The target is peptide-methionine (R)-S-oxide reductase, with this sequence: MTEQQNQQNSPFDRRAPGPLGDPGRRTEADWREILSPEEYAVLREAGTERPFTGRYWDEFSPGTYSCRACGAQLFSAQTKFDARCGWPSFFAPLAEDRVRYIRDSSLGMERIEVRCASCDSHLGHVFEGEGLGTPTDLRYCMNSVSLDFTPEQA

We start from a 64-residue minibinder: QNRDSKESREYREDLAIYLAASREMQGRGLSAEEVIRILQESYAHDPGAINPLAYREAIAILRA

The predicted pose of the binder on its target:
């Protein structure tokens, strides 16, 4: 426990974003050191950011959305659409193996939680069958706090 | 003042969020009716994300 802390004598390694070694091996104590309290509450404790407050609910520039915690690429702006719900929404991930799914019965309703497949961080929820006219009929409704956007260079 | 509780702060903050989003949408040309529908859809998506009294007050203000 304490030896791990002593061996990692450089907390500013956290300020060099991207993978911090093997993301699947980080402890919750490591994540608390890396993430702000708001980020931790969403990414590790499955919180939901308040609607219309995130950086990306109204972001539609080309680019790539990565996991805020571990840097894994998750969504393309090409699959982003305006679901008018106050959170960024996508109709597909970059690939099937980028996310994983968990049944969520909280709040008295059945939802499917979406997590980053690399680090198991909470991203949001996916909804199926809403008839919104997208190619997949899926709405990945993600927290902006869980994502980092890298704009495409023209 | 002891209603500076979590609930009272959440109400004020959440109401401000909804009203600011409403003003932005109306500035883009949406009618109050269209904004109401958007807030209703947002609330239904995750009712735990916003204080329900703030949601109802925002709707009431838009309907006035």
């Amino acid at each position: 426990m304490t030896e791990q802390q002593n061996q990692q004598n450089s907390p500013f390694d956290r300020r060099a974003p991207g993978p911090l070694g093997d993301p699947g091996r980080r402890t919750e104590a490591d994540w608390r050191e890396i993430l702000s309290p708001e980020e931790y509450a969403v990414l590790r404790e499955a919180g939901t950011e308040r609607p219309f407050t995130g950086r990306y609910w109204d972001e539609f520039s080309p680019g790539t959305y990565s996991c805020r915690a571990c840097g894994a690429q998750l969504f393309s702006a090409q699959t982003k659409f305006d679901a008018r719900c106050g959170w960024p929404s996508f109709f597909a991930p970059l690939a099937e193996d980028r996310v994983r799914y968990i049944r969520d019965s909280s709040l008295g309703m059945e939802r499917i939680e979406v997590r980053c497949a690399s680090c198991d961080s909470h991203l949001g929820h996916v909804f199926e069958g809403e008839g919104l006219g997208t190619p997949t009929d899926l709405r990945y409704c993600m927290n902006s706090v869980s994502l980092d956007f890298t704009p495409e260079q023209a | 003042q002891n209603r500076d509780s979590k609930e009272s702060r959440e109400y004020r903050e959440d109401l401000a969020i909804y009203l600011a989003a409403s003003r932005e949408m109306q500035g883009r040309g949406l009618s109050a009716e269209e904004v109401i529908r958007i807030l209703q859809e947002s609330y239904a998506h995750d009712p735990g994300a916003i204080n329900p009294l703030a949601y109802r007050e925002a709707i009431a203000i838009l309907r006035a």

Every structure and every shift in binding described here comes from computation, not from measurement.

Our first candidate is S42M+H45Y, and it is predicted to weaken binding relative to the parent, meaning the best design so far. Both mutations sit on the binder's second helix. In the parent, S42 rests against target F52 and hydrogen-bonds to the backbone of target C85, while H45 lies against target W87, F127 and C141 and hydrogen-bonds to R139. Methionine lacks serine's hydroxyl, and both new side chains are larger, so a lost bond or crowding may be responsible. The candidate has no reliable bound structure to check this against.

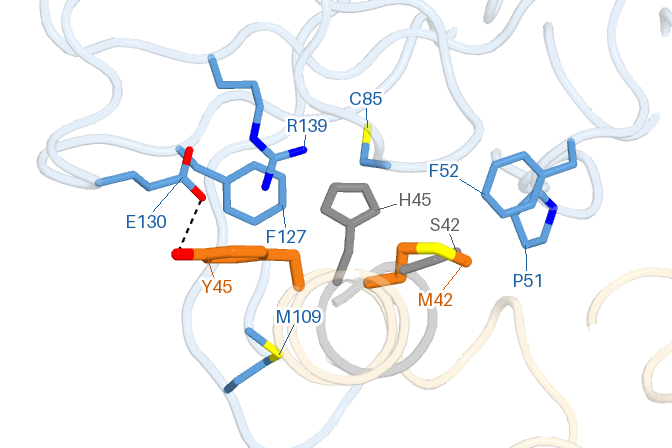
H45Y and S42M are shown near target F52, C85, F127 and R139, with old side chains in gray, new ones in orange and target residues in blue. These views use one predicted model apiece and draw its polar contacts as dashes; the text counts only contacts that most of the models share.

Next comes E24K+H45W, which leaves predicted binding about the same. Binder E24, on the first helix, lies near target D58, so lysine could turn repulsion into attraction. Tryptophan, meanwhile, puts a larger ring where histidine meets target W87 and F127. The effects might cancel, or both might be small; the candidate's placement is too uncertain to say. We keep the parent.

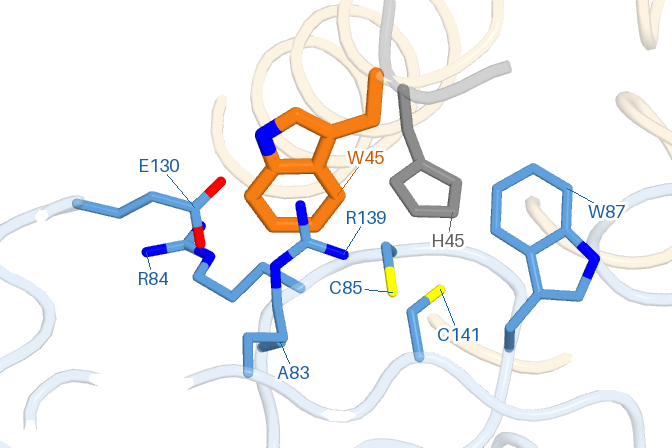
H45W is shown with target C85, W87, R139 and C141.

With D14Y+G48Y, binding is predicted to weaken. Binder D14, on the first helix, forms a salt bridge with target R50, which neutral tyrosine cannot reproduce. Binder G48, in the loop after the second helix, only grazes target L107, and replacing it restricts the shapes the backbone can adopt. Either mutation could carry the cost.

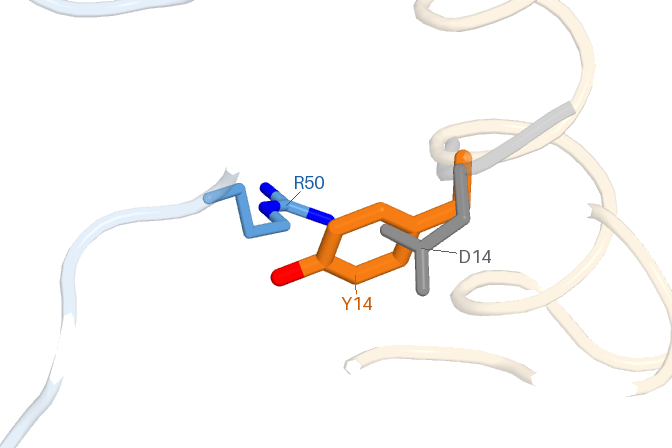
D14Y appears beside target R50, with the candidate overlaid on the parent's pose.

D14T+E24D is also predicted to weaken binding. Threonine is far smaller than tyrosine, but it too removes the charge that pairs with target R50. Aspartate at binder position 24 shortens the side chain while keeping a negative charge near target D58. The lost salt bridge is the common thread with the previous candidate, although neither isolates it.

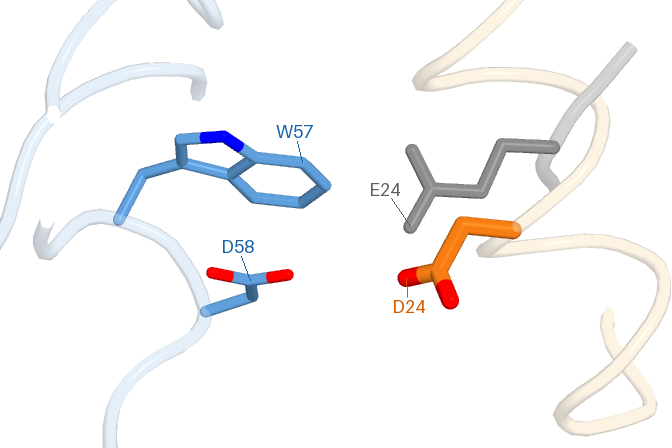
E24D is shown near target W57 and D58.

Now take D46T+P47V, in the binder's loop, where the prediction is weaker binding. In the parent, D46 touches target T48 and W87, hydrogen-bonds to T48 and forms a salt bridge with R111. Its neighbor P47 leans on target M109. Threonine gives up the charge, and valine gives up the ring that stiffens the backbone. Plausibly the loop loses both an anchor and its shape, though no dependable pose confirms that.

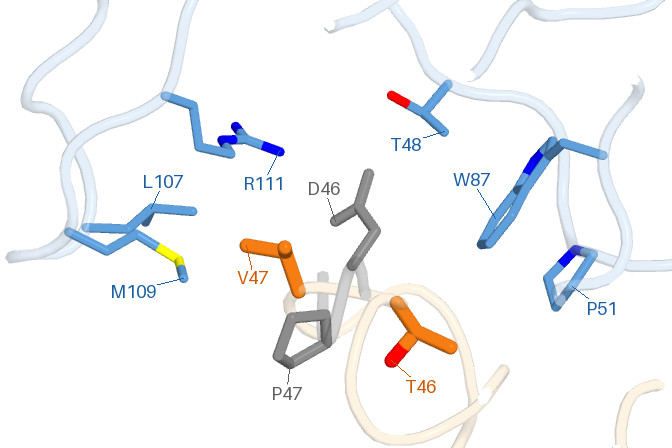
D46T and P47V are shown with target T48, W87, M109 and R111.

On the second helix, I38W+S42Y is predicted to weaken binding. The parent's I38 lies against target R84, and one turn along, the small S42 comes close enough to bond with the target's backbone at C85. Large aromatic rings on this face may hold the helix away from the target, but we cannot assign the loss to either one.

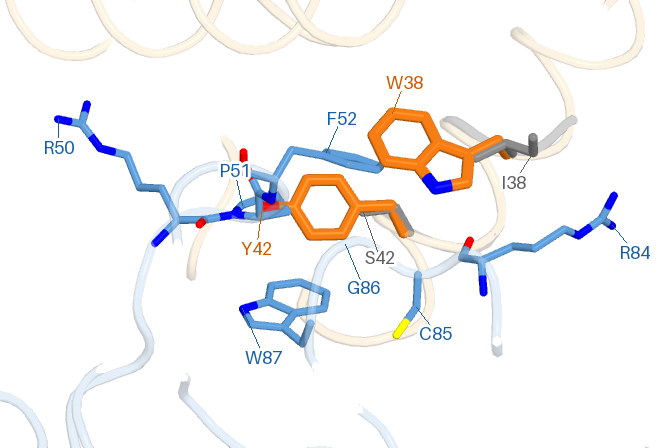
S42Y and I38W are overlaid on the parent's pose near target F52, R84, C85 and W87.

A single mutation, L39R, likewise lowers predicted binding. Leucine here, on the second helix, makes a nonpolar contact with the ring of target F52. Arginine is longer and carries a charge that is costly to shield from water, so it probably suits this hydrophobic spot less well.

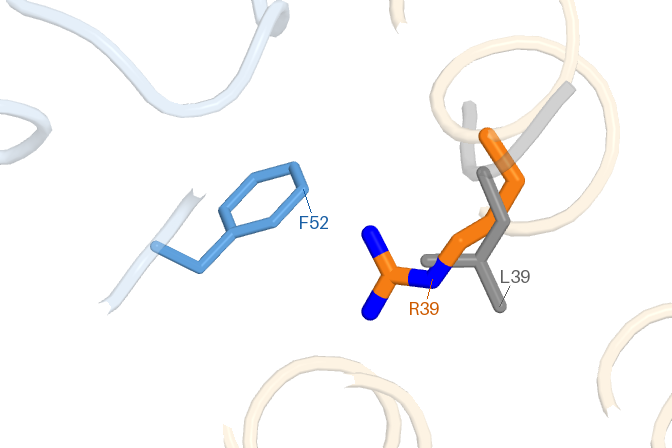
L39R is shown beside target F52.

What about H45K on its own? It is predicted to weaken binding. Histidine offers a surface for target W87, F127 and C141, plus a hydrogen bond to R139. Lysine substitutes a flexible chain whose positive tip cannot accept a hydrogen bond and may be repelled by that arginine. This is an inference from the parent, since the candidate cannot be placed with confidence.

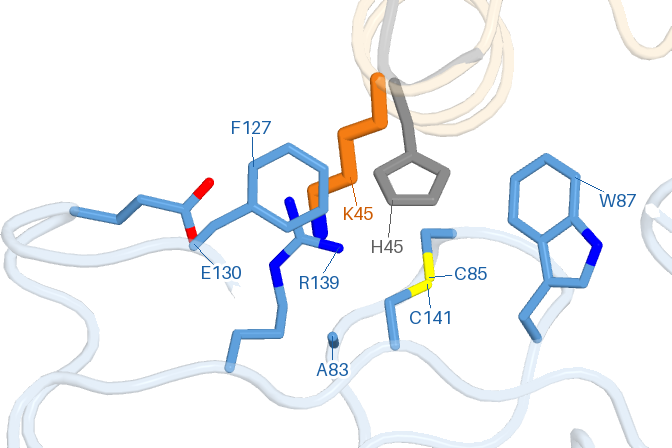
H45K is superimposed on the parent's pose among target W87, F127, R139 and C141.

Back on the first helix, D14W is predicted to weaken binding. Here position 14 changes alone, and even a broad ring that could stack against arginine apparently fails to replace the salt bridge to target R50. Tyrosine, threonine and tryptophan all remove the charge and all appear in poorer candidates, which suggests that the carboxylate matters.

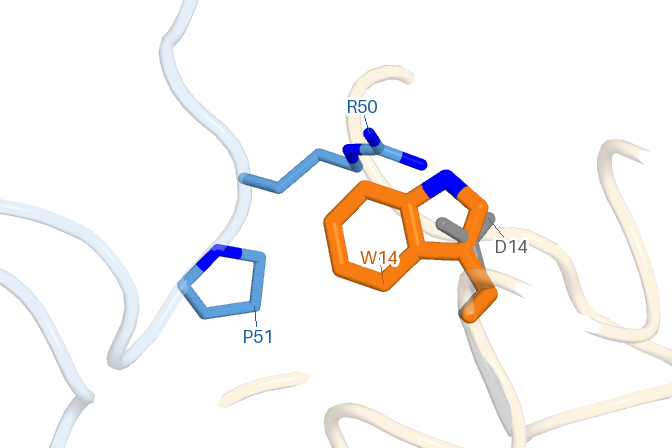
D14W is laid onto the parent's pose next to target R50 and P51.

Our next candidate, I38V+H45T, is predicted to strengthen binding greatly. V38 retains the contact with target R84 and also meets F52. T45 keeps histidine's contacts with target W87, F127 and C141 and the hydrogen bond to R139, while adding a backbone hydrogen bond to R111. Both side chains are smaller than those they replace, which may let the second helix settle closer, though we cannot divide the credit. Both mutations carry forward into the new parent.

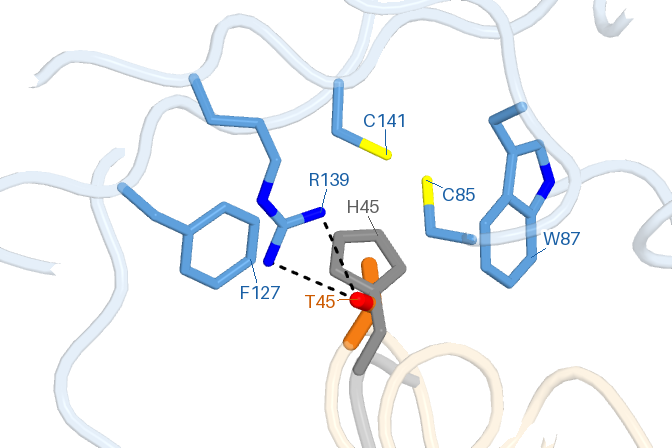
H45T is shown with target C85, W87, F127, R139 and C141.

Against that parent, E41K+A49K is predicted to weaken binding sharply. Binder E41, on the second helix, has no persistent partner in this comparison, whereas A49, in the loop, nestles against target W87. A long, charged lysine may fit poorly where a methyl group meets that ring. The charge reversal at 41 could contribute too, and without a trustworthy pose the question stays open.

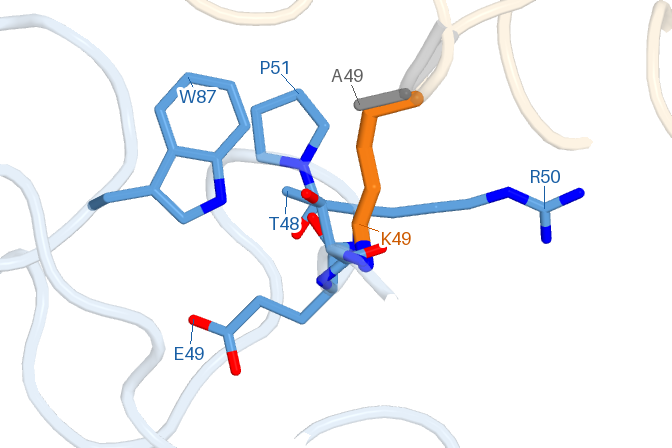
A49K is overlaid on the parent's pose near target T48, P51 and W87.

For E10Q+A21D, both on the first helix, the predicted loss of binding is large. Binder E10 merely brushes target R50, and glutamine preserves its size while removing its charge. Binder A21 sits against target F52, so aspartate would push a negative charge toward a nonpolar ring. That seems the likelier cause and echoes L39R, but the mutations are not tested separately.

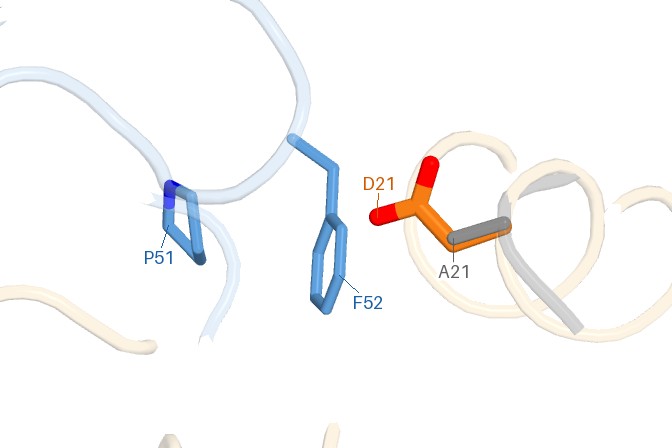
A21D is superimposed on the parent's pose beside target P51 and F52.

Y18M+P47F is predicted to weaken binding considerably as well. The parent's Y18, on the first helix, covers target P51 and F52, and methionine exchanges that flat ring for a flexible chain. In the loop, phenylalanine replaces the compact proline that touches target M109. Both candidates lacking P47 fare poorly, which hints that its rigidity is useful, although each carries another mutation.

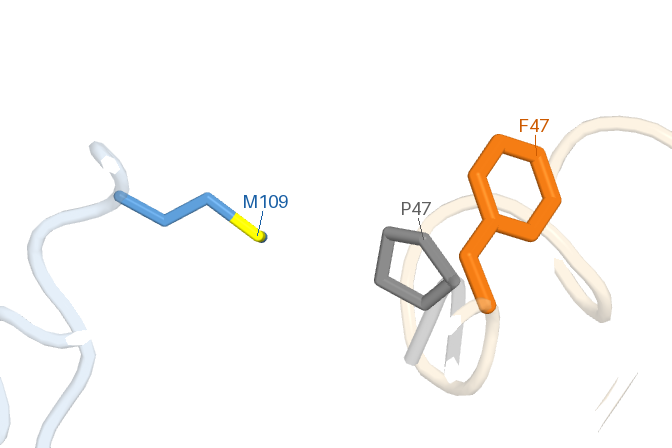
P47F is shown by target M109, with the candidate laid onto the parent's pose.

Now consider M25Y, which is predicted to strengthen binding by a wide margin. Methionine at this first-helix position makes no lasting contact with the target, but tyrosine reaches target W57 and R84. An aromatic ring is a good partner for both tryptophan and the flat end of arginine. Elsewhere, binder Y18 loses touch with target P51, and binder L39 with target F52, yet the new packing appears to outweigh those losses. This time the gain belongs to one mutation, and Y25 joins the parent.

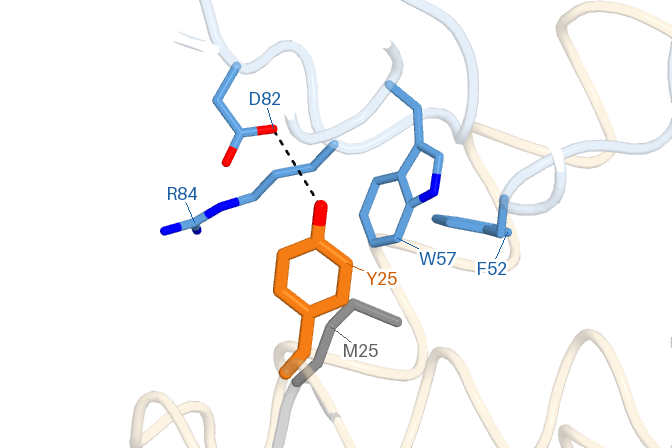
M25Y is shown among target F52, W57, D82 and R84.

Adding E41R+I50M is predicted to strengthen binding further. In this comparison the parent's E41 is modelled in a salt bridge with target R139, but also near the negative E130. R41 instead hydrogen-bonds to the backbone of target A83 and stretches along C85, L132 and R139, which may compensate for bringing positive charges together. In the loop, M50 touches target P51 as isoleucine does.

Other contacts rearrange too. Binder I17 and L39 pick up target F52, while Y18 lets it go, and binder S42 shifts its packing from target F52 and C85 to W87. The changes at 41 are more conspicuous than those at 50, but neither mutation is isolated, and both carry forward.

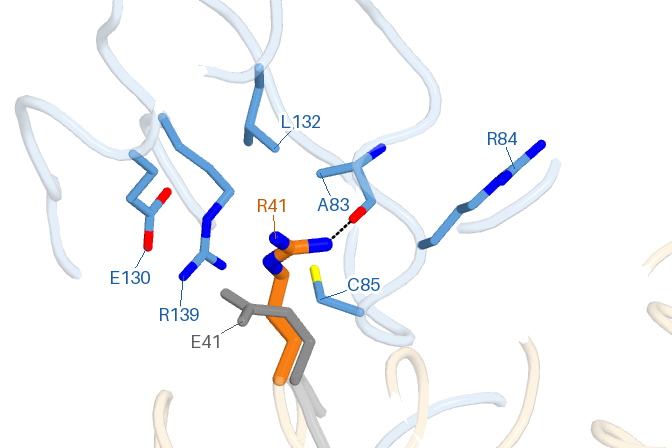
E41R is shown with target A83, C85, E130, L132 and R139.

With T45W+G48W, binding is predicted to weaken greatly. W45 leaves threonine's site at target W87, F127 and C141, forfeits the hydrogen bonds to R111 and R139, and lies against T48, L107, M109 and R111 instead. W48 finds no stable partner, where glycine just skims target L107. The whole binder shifts: its E24 and Y25 gain contacts around target A83, R84 and L132, but its E13 loses a salt bridge to R50, and I17 comes away from R50 and T53.

Earlier, tryptophan at 45 roughly matches histidine when paired with E24K. It may cost more here because it displaces a snugly fitting threonine, or W48 may share the blame. The parent stays.

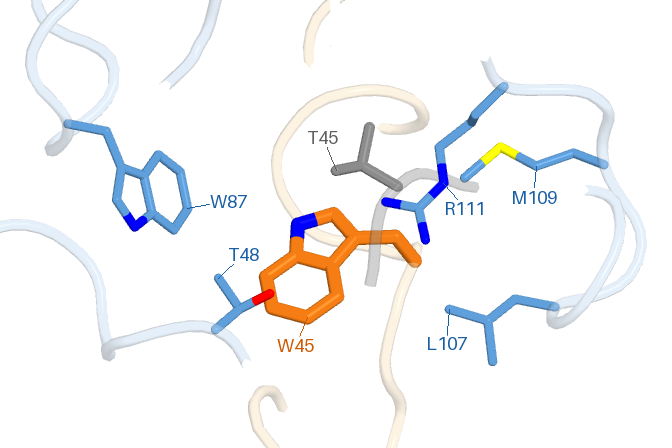
T45W is shown near target T48, L107, M109 and R111, with the parent laid onto the candidate's pose.

The best design overall is therefore M25Y+I38V+E41R+H45T+I50M. Its interface is modelled with confidence, and it is predicted to bind far more strongly than the starting design.

Here is its sequence: QNRDSKESREYREDLAIYLAASREYQGRGLSAEEVIRVLQRSYATDPGAMNPLAYREAIAILRA

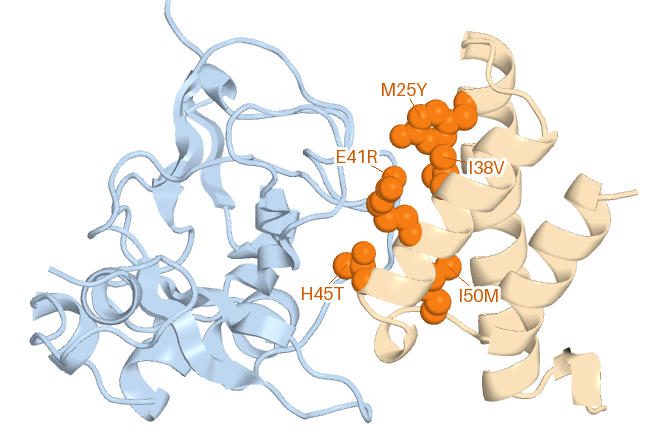
The whole final complex is shown with the target in pale blue, the binder in pale orange and the side chains that differ from the start as orange spheres.

So what does this target want from a binder? On the first helix, the predictions favor acidic residues at 13 and 14 to pair with target R50, and nonpolar I17 and A21 against target F52. They strongly favor tyrosine over methionine at 25, where it meets target W57 and R84 and, in the final complex, hydrogen-bonds to D82. Nearby, binder R28 pairs with target D58 and binder L30 touches target R84, though neither position is varied.

On the second helix, they favor nonpolar V38 and L39 around target F52, a small serine at 42 bonding to the target's C85 backbone, and a compact threonine at 45 that both packs and hydrogen-bonds. Arginine at 41 reaches the target's backbone at A83. In the loop, the favored design keeps D46 for target T48 and R111, P47 for M109, small residues at 48 and 49, and a hydrophobic residue at 50 for P51. Remember that V38 with T45, and R41 with M50, are supported only as pairs.

The predictions argue against removing the binder's acids at 14 and 46, introducing charge at 21, 39, 45 or 49, and crowding 38, 42, 45 or the loop with large rings. Among the positions tried, they reward a new aromatic side chain only at 25, where it reaches target surface that the old side chain leaves untouched.